The target was a DJ-1 family protein from Bacteroidales. Its site combined a largely nonpolar patch, formed by helices and nearby loops, with a border rich in acidic side chains. All structures and outcomes described here were computed, and none came from a binding experiment.

Target sequence: MNVSYLFLAPGFEEMEAIAVVDILRRGGLDVRTVSVGGGNEVTGAHQITIRADLSLEQIRPEEAECLIFPGGMPGAQHLSECEKLMTILQHHYDQERTVAAICAAPALVLSHLKTNRKLRVTCYPGFEKYLPDFEVVTDGVVVDGKMITGKGPGFAIPFGLAVLEQLRSAQVAGDVADGMLLL

Starting sequence of the 73-residue minibinder: GKKKKKKKKKKIIFKRFMRMFMYRLNQFIMNVRAIAAAGDDDVEERIAEQFQKFMKDFQDDFEEFQKEMEKVQ

Structure prediction before any mutation:
Amino acid sequence: MNVSYLFLAPGFEEMEAIAVVDILRRGGLDVRTVSVGGGNEVTGAHQITIRADLSLEQIRPEEAECLIFPGGMPGAQHLSECEKLMTILQHHYDQERTVAAICAAPALVLSHLKTNRKLRVTCYPGFEKYLPDFEVVTDGVVVDGKMITGKGPGFAIPFGLAVLEQLRSAQVAGDVADGMLLL
Amino acid sequence: GKKKKKKKKKKIIFKRFMRMFMYRLNQFIMNVRAIAAAGDDDVEERIAEQFQKFMKDFQDDFEEFQKEMEKVQ
Repeated sequence: MNVSYLFLAPGFEEMEAIAVVDILRRGGLDVRTVSVGGGNEVTGAHQITIRADLSLEQIRPEEAECLIFPGGMPGAQHLSECEKLMTILQHHYDQERTVAAICAAPALVLSHLKTNRKLRVTCYPGFEKYLPDFEVVTDGVVVDGKMITGKGPGFAIPFGLAVLEQLRSAQVAGDVADGMLLL
Repeated sequence: GKKKKKKKKKKIIFKRFMRMFMYRLNQFIMNVRAIAAAGDDDVEERIAEQFQKFMKDFQDDFEEFQKEMEKVQ
């Protein structure tokens, strides 16, 4: 049974992290929050503290279905500075497994990837300069093969639903959206 | 009876189709709003691309809906 990991570093964007975890769990996914760079409790950019399910040392990256990178500053910066995590990300991408990033994370985290083609991504406005090797667009949510990106916190819900659609089906994503009273 | 079961199955199939339509519409609207707000020179082309994707997905879902309705007859 495959697990998905969402990474939390101090300064993460609370709306993005929580919305994605909530949506994917509604869809029946085993999603674990993973602390990066500290103890088990991680304080977001807006002073909401979450107890992560795991520390980075406890994950089993070869078994991961999806790796999910929320934004937030300095949260996304901290994720990009974790060499172990960036190595895990590269291997995950090389295995053609799903990677999802939102807000500042597409720019700060995905810029570490060595890719075999120019991937189409979105990011928080102003971060495009970090992505010279990508085709950066202004869409709210972009799906390009196994790479899913979101623009920012206002798009956290459609981003989470796009990840769910990729990992399960449009029908599952639609059912979850309906149950959330989004439709 | 049999007529009551068929009517219930048709209602379920129709509700599923409408849910899919509304989900895809929601995703489409959110992307169009982001593209329009950015206001780049290629906004019209980008929105047309989103609309084409939406219409393709709708057509695929509608065909599946028709197949499922035919099975219930």

The binder's first helix lay across the site. Its Y23, N26, Q27 and M30 faced the patch formed by target F155, P158, L161 and L182. Along the border, binder R19 made salt bridges with target D175 and D178, and binder R24 with target E165, while binder N31 hydrogen-bonded to the target backbone. The second helix added contacts around target R120 and D139. A script chose the edits, applying each round to the best design so far.

## Round 1: positions 26 and 27

Changing N to F at position 26 and Q to M at position 27 brought a predicted gain. Binder N26 had touched only target L182, whereas F26 reached P158, L161, L182 and L183. Binder M27 gave up the glutamine's hydrogen bond to the backbone of target P158, but stayed against that proline and extended to L161 and A162.

Covering nonpolar surface with nonpolar side chains probably repaid the lost bond, although neither edit could be credited separately. Both were carried forward.

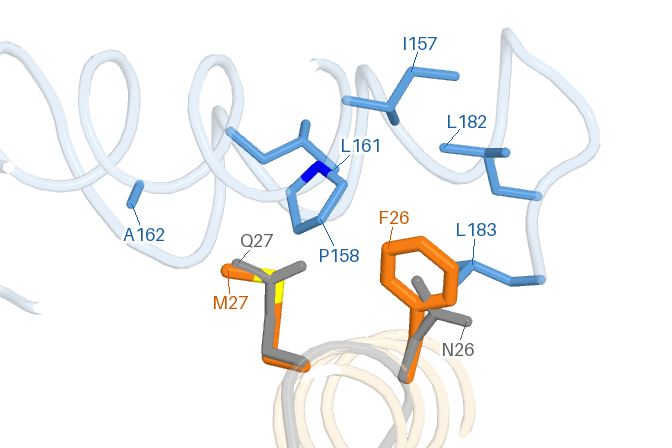
N to F at position 26 and Q to M at position 27 near target P158, L161, A162, L182 and L183, with old side chains gray, new ones orange and target residues blue. Throughout, dashed lines are the polar contacts of just the one model drawn; a bond that most other predictions lack is treated as absent in the text.

## Round 2: position 27

With M to I at position 27, the variant underperformed the best design so far by a wide margin in silico. Isoleucine kept the contact with target P158 but lost L161 and A162. Both side chains are hydrophobic, so the likely difference was shape: methionine is long and flexible, while isoleucine branches near the backbone and has less reach. M27 was retained.

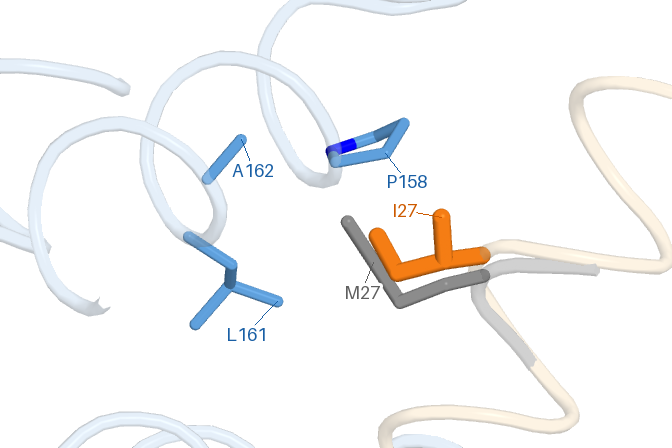
M to I at position 27, beside target P158, L161 and A162.

## Round 3: positions 23 and 26

The pairing of Y to V at position 23 with F to W at position 26 produced a large predicted loss. Binder Y23 had rested against target L161, A173 and G174 and hydrogen-bonded to E165, with F26 covering the adjoining leucines.

The variant could not be placed reliably on the target, leaving its contacts unknown. Valine may have left a gap, or tryptophan may have crowded the patch. Neither edit was kept.

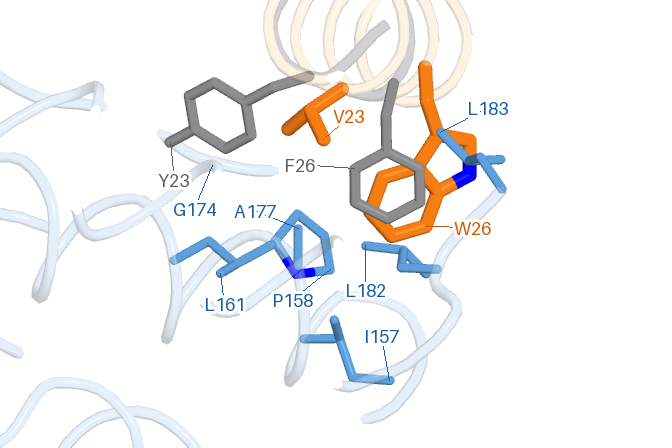
Y to V at position 23 and F to W at position 26, with target P158, L161, G174, L182 and L183.

## Round 4: position 68

An edit of E to Q at position 68 left predicted performance essentially unchanged. This position in the binder's second helix made no persistent contact with the target in either form, consistent with its charge mattering little to recognition. The design kept E68.

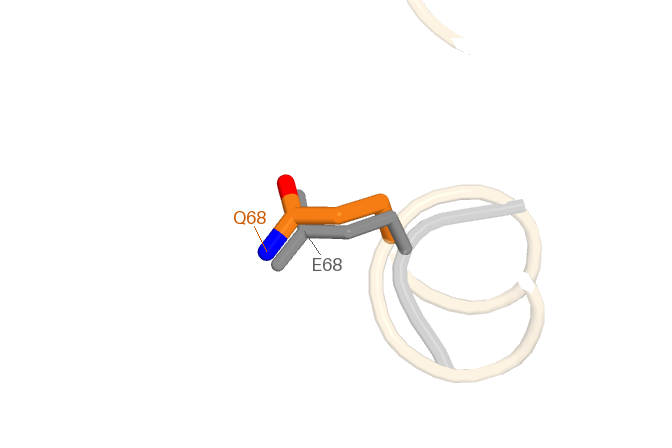
E to Q at position 68, with no target residue near enough to be drawn.

## Round 5: positions 31 and 35

A predicted loss followed N to D at position 31 and I to V at position 35. Binder D31 still hydrogen-bonded to the backbone of target G140 and V141, and V35 still touched target D139. The backbone of binder A34 even gained a hydrogen bond to target K151.

The contacts therefore did not explain the loss. A new negative charge near target D139 could have been costly, as could the smaller side chain at position 35. Both edits were dropped.

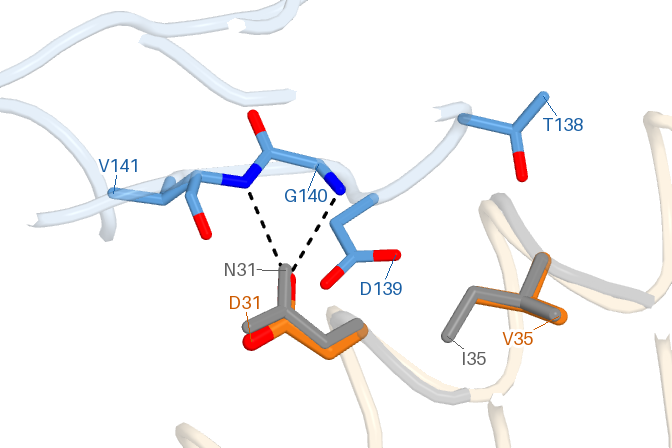
N to D at position 31 and I to V at position 35, alongside target T138, D139, G140 and V141.

## Round 6: positions 30 and 31

The variant carrying M to Y at position 30 and N to Y at position 31 underperformed heavily in silico. Binder M30 had lain against target F155 and P158, and N31 had been close enough to bond to the target backbone. No dependable binding arrangement emerged for the variant. Two aromatic rings may have been too bulky for such a close approach, but their effects could not be separated, and both were discarded.

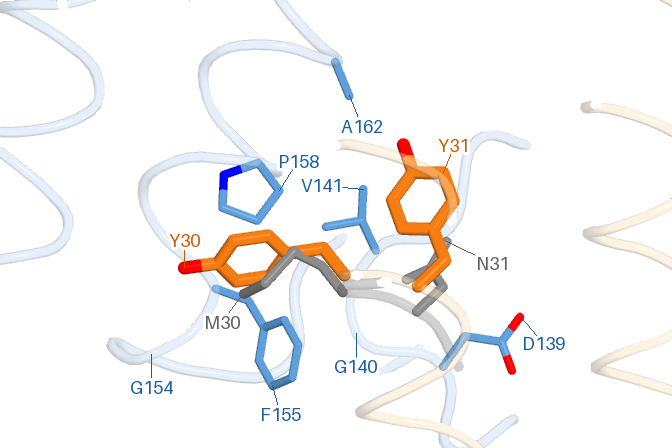
M to Y at position 30 and N to Y at position 31, near target G140, V141, F155 and P158.

## Round 7: positions 19 and 26

Together, R to Y at position 19 and F to L at position 26 gave a large predicted loss, and the binder's position on the target became uncertain. Tyrosine lacks the charge that had paired binder R19 with target D175 and D178, while leucine offers the nonpolar patch less surface than phenylalanine. Either change could have been responsible. R19 and F26 stayed.

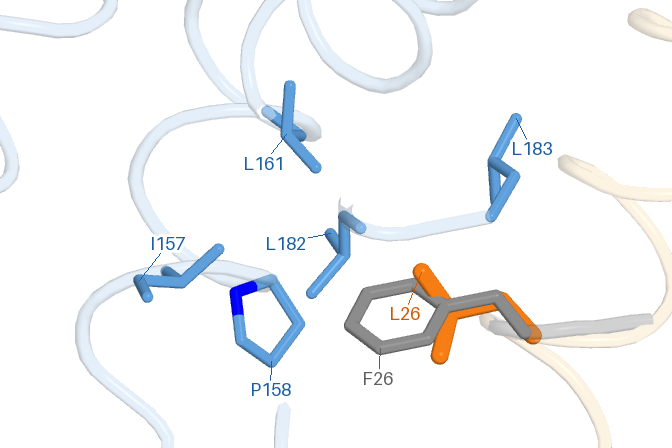
F to L at position 26, among target I157, P158, L161, L182 and L183.

## Round 8: position 31

On its own, N to L at position 31 caused a large predicted loss. Leucine is similar to asparagine in size, but its side chain cannot hydrogen-bond to the backbone of target G140 and V141. The modelled complex was too uncertain to show new contacts, yet the result suggested that these bonds helped position the helix. That reading also fitted the tyrosine variant of round 6 and the milder loss in round 5, where aspartate preserved them. N31 was retained.

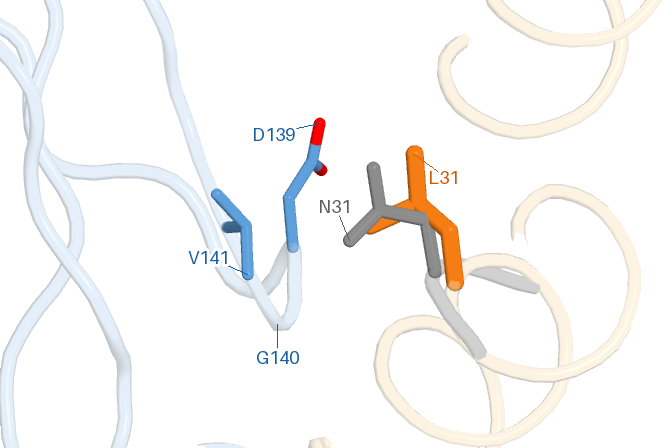
N to L at position 31, with the variant superimposed on the earlier design's pose beside target D139, G140 and V141.

## Round 9: positions 34 and 40

After A to Q at position 34 and D to S at position 40, the design underperformed markedly in silico. Binder A34 had sat against target D139 and F155. Glutamine kept F155 but traded D139 for K151, and binder F26 lost contact with target P158. Position 40, in a binder loop, only grazed target T138 before and after.

The altered contacts made position 34 the likelier cause, though this round did not isolate it. Neither edit was adopted.

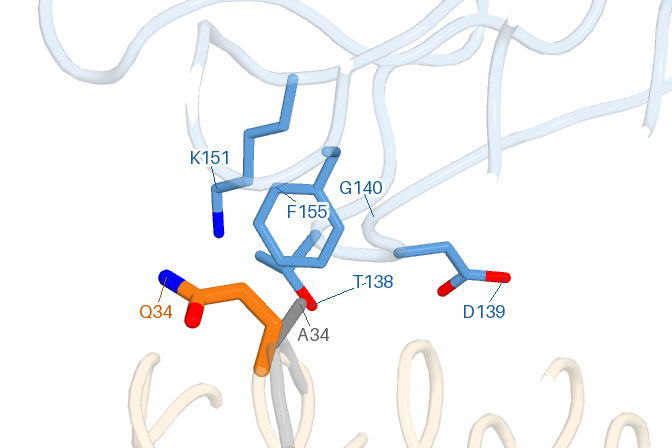
A to Q at position 34, near target D139, K151 and F155.

## Round 10: position 35

Changing I to H at position 35 led to a predicted loss. Isoleucine had simply leaned on target D139, whereas histidine touched and hydrogen-bonded to both T138 and D139. Binder D40 also gained a hydrogen bond to target T138, and binder R16 and Y23 made added contacts with target Q171 and E165, respectively.

These additions did not account for the outcome. Polar groups must shed water to pair at an interface, and the new bonds may not have covered that cost. I35 remained.

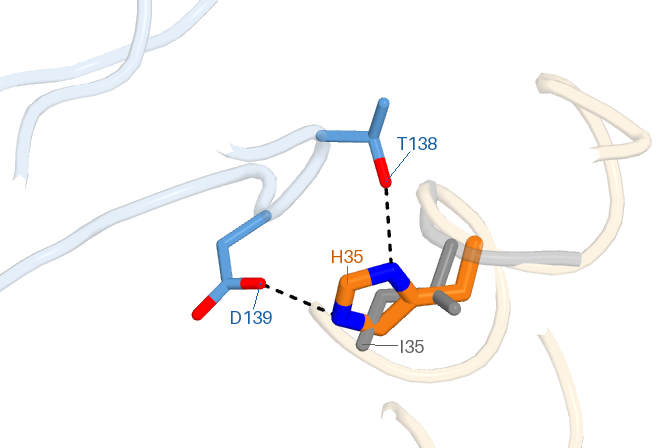
I to H at position 35, next to target T138 and D139.

## Round 11: position 34

The single edit of A to W at position 34 resulted in a large predicted loss. Like glutamine, tryptophan met target K151 and F155 and no longer touched D139. Binder F26 lost target P158, and binder M30 lost target F155. In exchange, binder R33 reached target F155 and the backbone of G154, and binder Y23 settled against target E165.

A plausible inference was that the large ring did not fit the space occupied by alanine and disturbed the seating of the helix. A34 was kept.

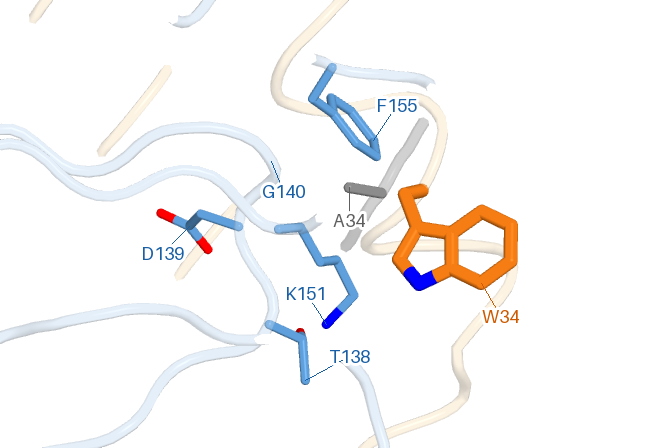
A to W at position 34, with target D139, G140, K151 and F155.

## Round 12: position 24

With R to K at position 24, the binder underperformed the best design so far severely in silico. Lysine kept the positive charge but lost the salt bridge, merely brushing target E165 and A170. Binder M27 lost target L161 and A162, and binder R19 lost target G174, although binder R16 and Y23 gained contacts.

Arginine's longer reach and broad guanidinium group probably engaged E165 in a way that charge alone could not. The edit was set aside.

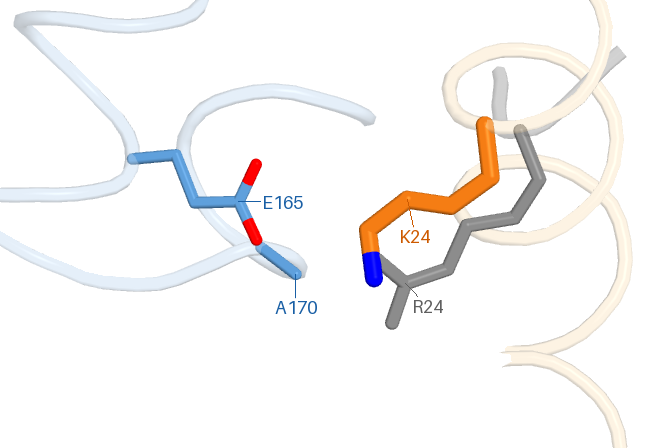
R to K at position 24, near target E165 and A170.

## Round 13: positions 24 and 34

Combining R to E at position 24 with A to D at position 34 brought a large predicted loss. No trustworthy placement was found, so only the old contacts offered clues. Binder E24 would have faced target E165, and binder D34 would have sat beside target D139. Repulsion between like charges was plausible at either place, and neither edit was carried forward.

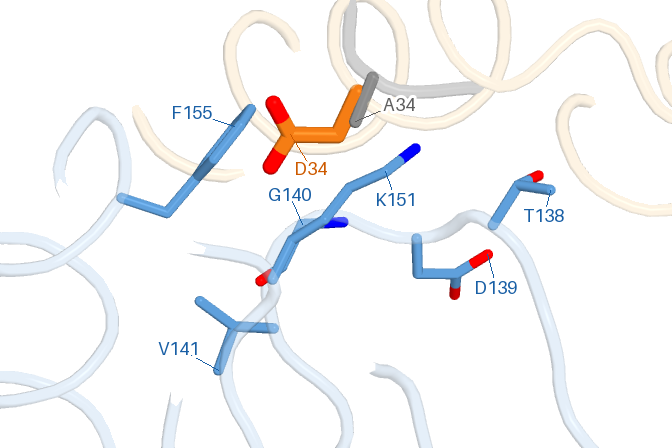
A to D at position 34, with the variant overlaid on the earlier design's pose near target D139, K151 and F155.

## Round 14: position 30

The variant with M to Q at position 30 outperformed the best design so far in silico. Glutamine stayed against target P158 but released F155. Binder R33 now lay against F155 and hydrogen-bonded to the backbone of target G154, while binder F26 lost target P158.

Much the same rearrangement had accompanied the loss in round 11, so it could not explain the gain by itself. Perhaps a flexible polar side chain suited this edge of the patch and admitted R33 while A34 stayed seated. Q30 was carried forward.

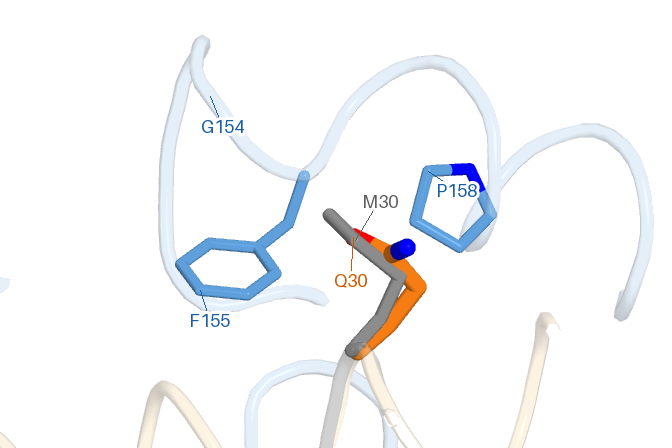
M to Q at position 30, beside target G154, F155 and P158.

## Round 15: positions 22 and 45

Introducing M to R at position 22 and E to A at position 45 made no appreciable predicted difference. Arginine touched target L183 as methionine had, possibly through the nonpolar stem of its side chain. Position 45, in the binder's second helix, had no lasting target contact either way. Neither edit was retained.

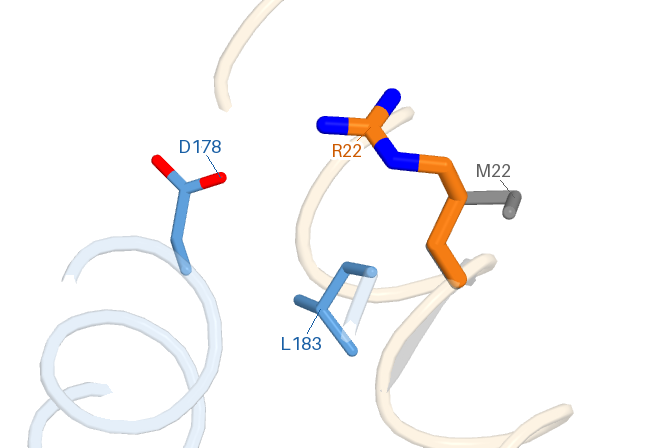
M to R at position 22, near target D178 and L183.

## The final design

The best design overall came from round 14 and far outperformed the starting design in silico, with a confidently modelled interface. It carried N to F at position 26, Q to M at position 27 and M to Q at position 30.

Final sequence: GKKKKKKKKKKIIFKRFMRMFMYRLFMFIQNVRAIAAAGDDDVEERIAEQFQKFMKDFQDDFEEFQKEMEKVQ

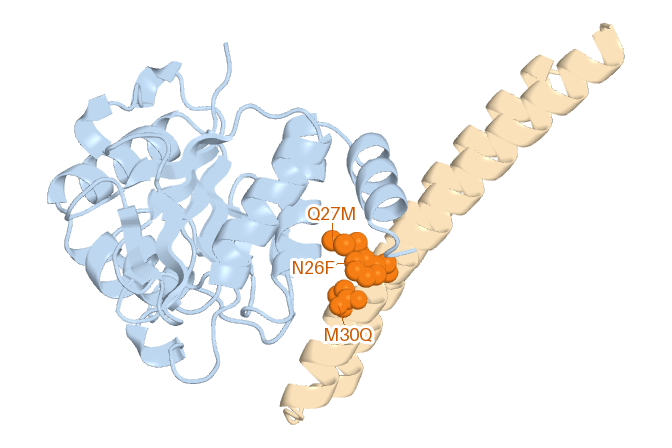
The whole final complex, with the target pale blue, the binder pale orange and the side chains that differ from the start shown as orange spheres.

## What the target wanted from a binder

The predictions favored a helix with a nonpolar center: an aromatic F26 against target L161, L182 and L183, and a long, unbranched M27 across target P158, L161 and A162. Binder Y23 adjoined them, combining ring contacts with a hydrogen bond to target E165. Around this center, the predictions favored arginine at position 24 for target E165, asparagine at 31 for the backbone of target G140 and V141, and glutamine over methionine at 30. Beside target D139, they preferred a small alanine at 34 and a nonpolar isoleucine at 35. Binder R19 complemented target D175 and D178, although it, like Y23 and F26, was never edited alone.

The changes to avoid, according to the predictions, were a shorter branched side chain at 27, lysine at 24, a nonpolar side chain at 31, bulk at 34 and histidine at 35. Paired edits also argued against acidic residues facing the target's acidic border. Across this site, side-chain shape and well-matched polar partners were better guides to predicted binding than added contacts alone.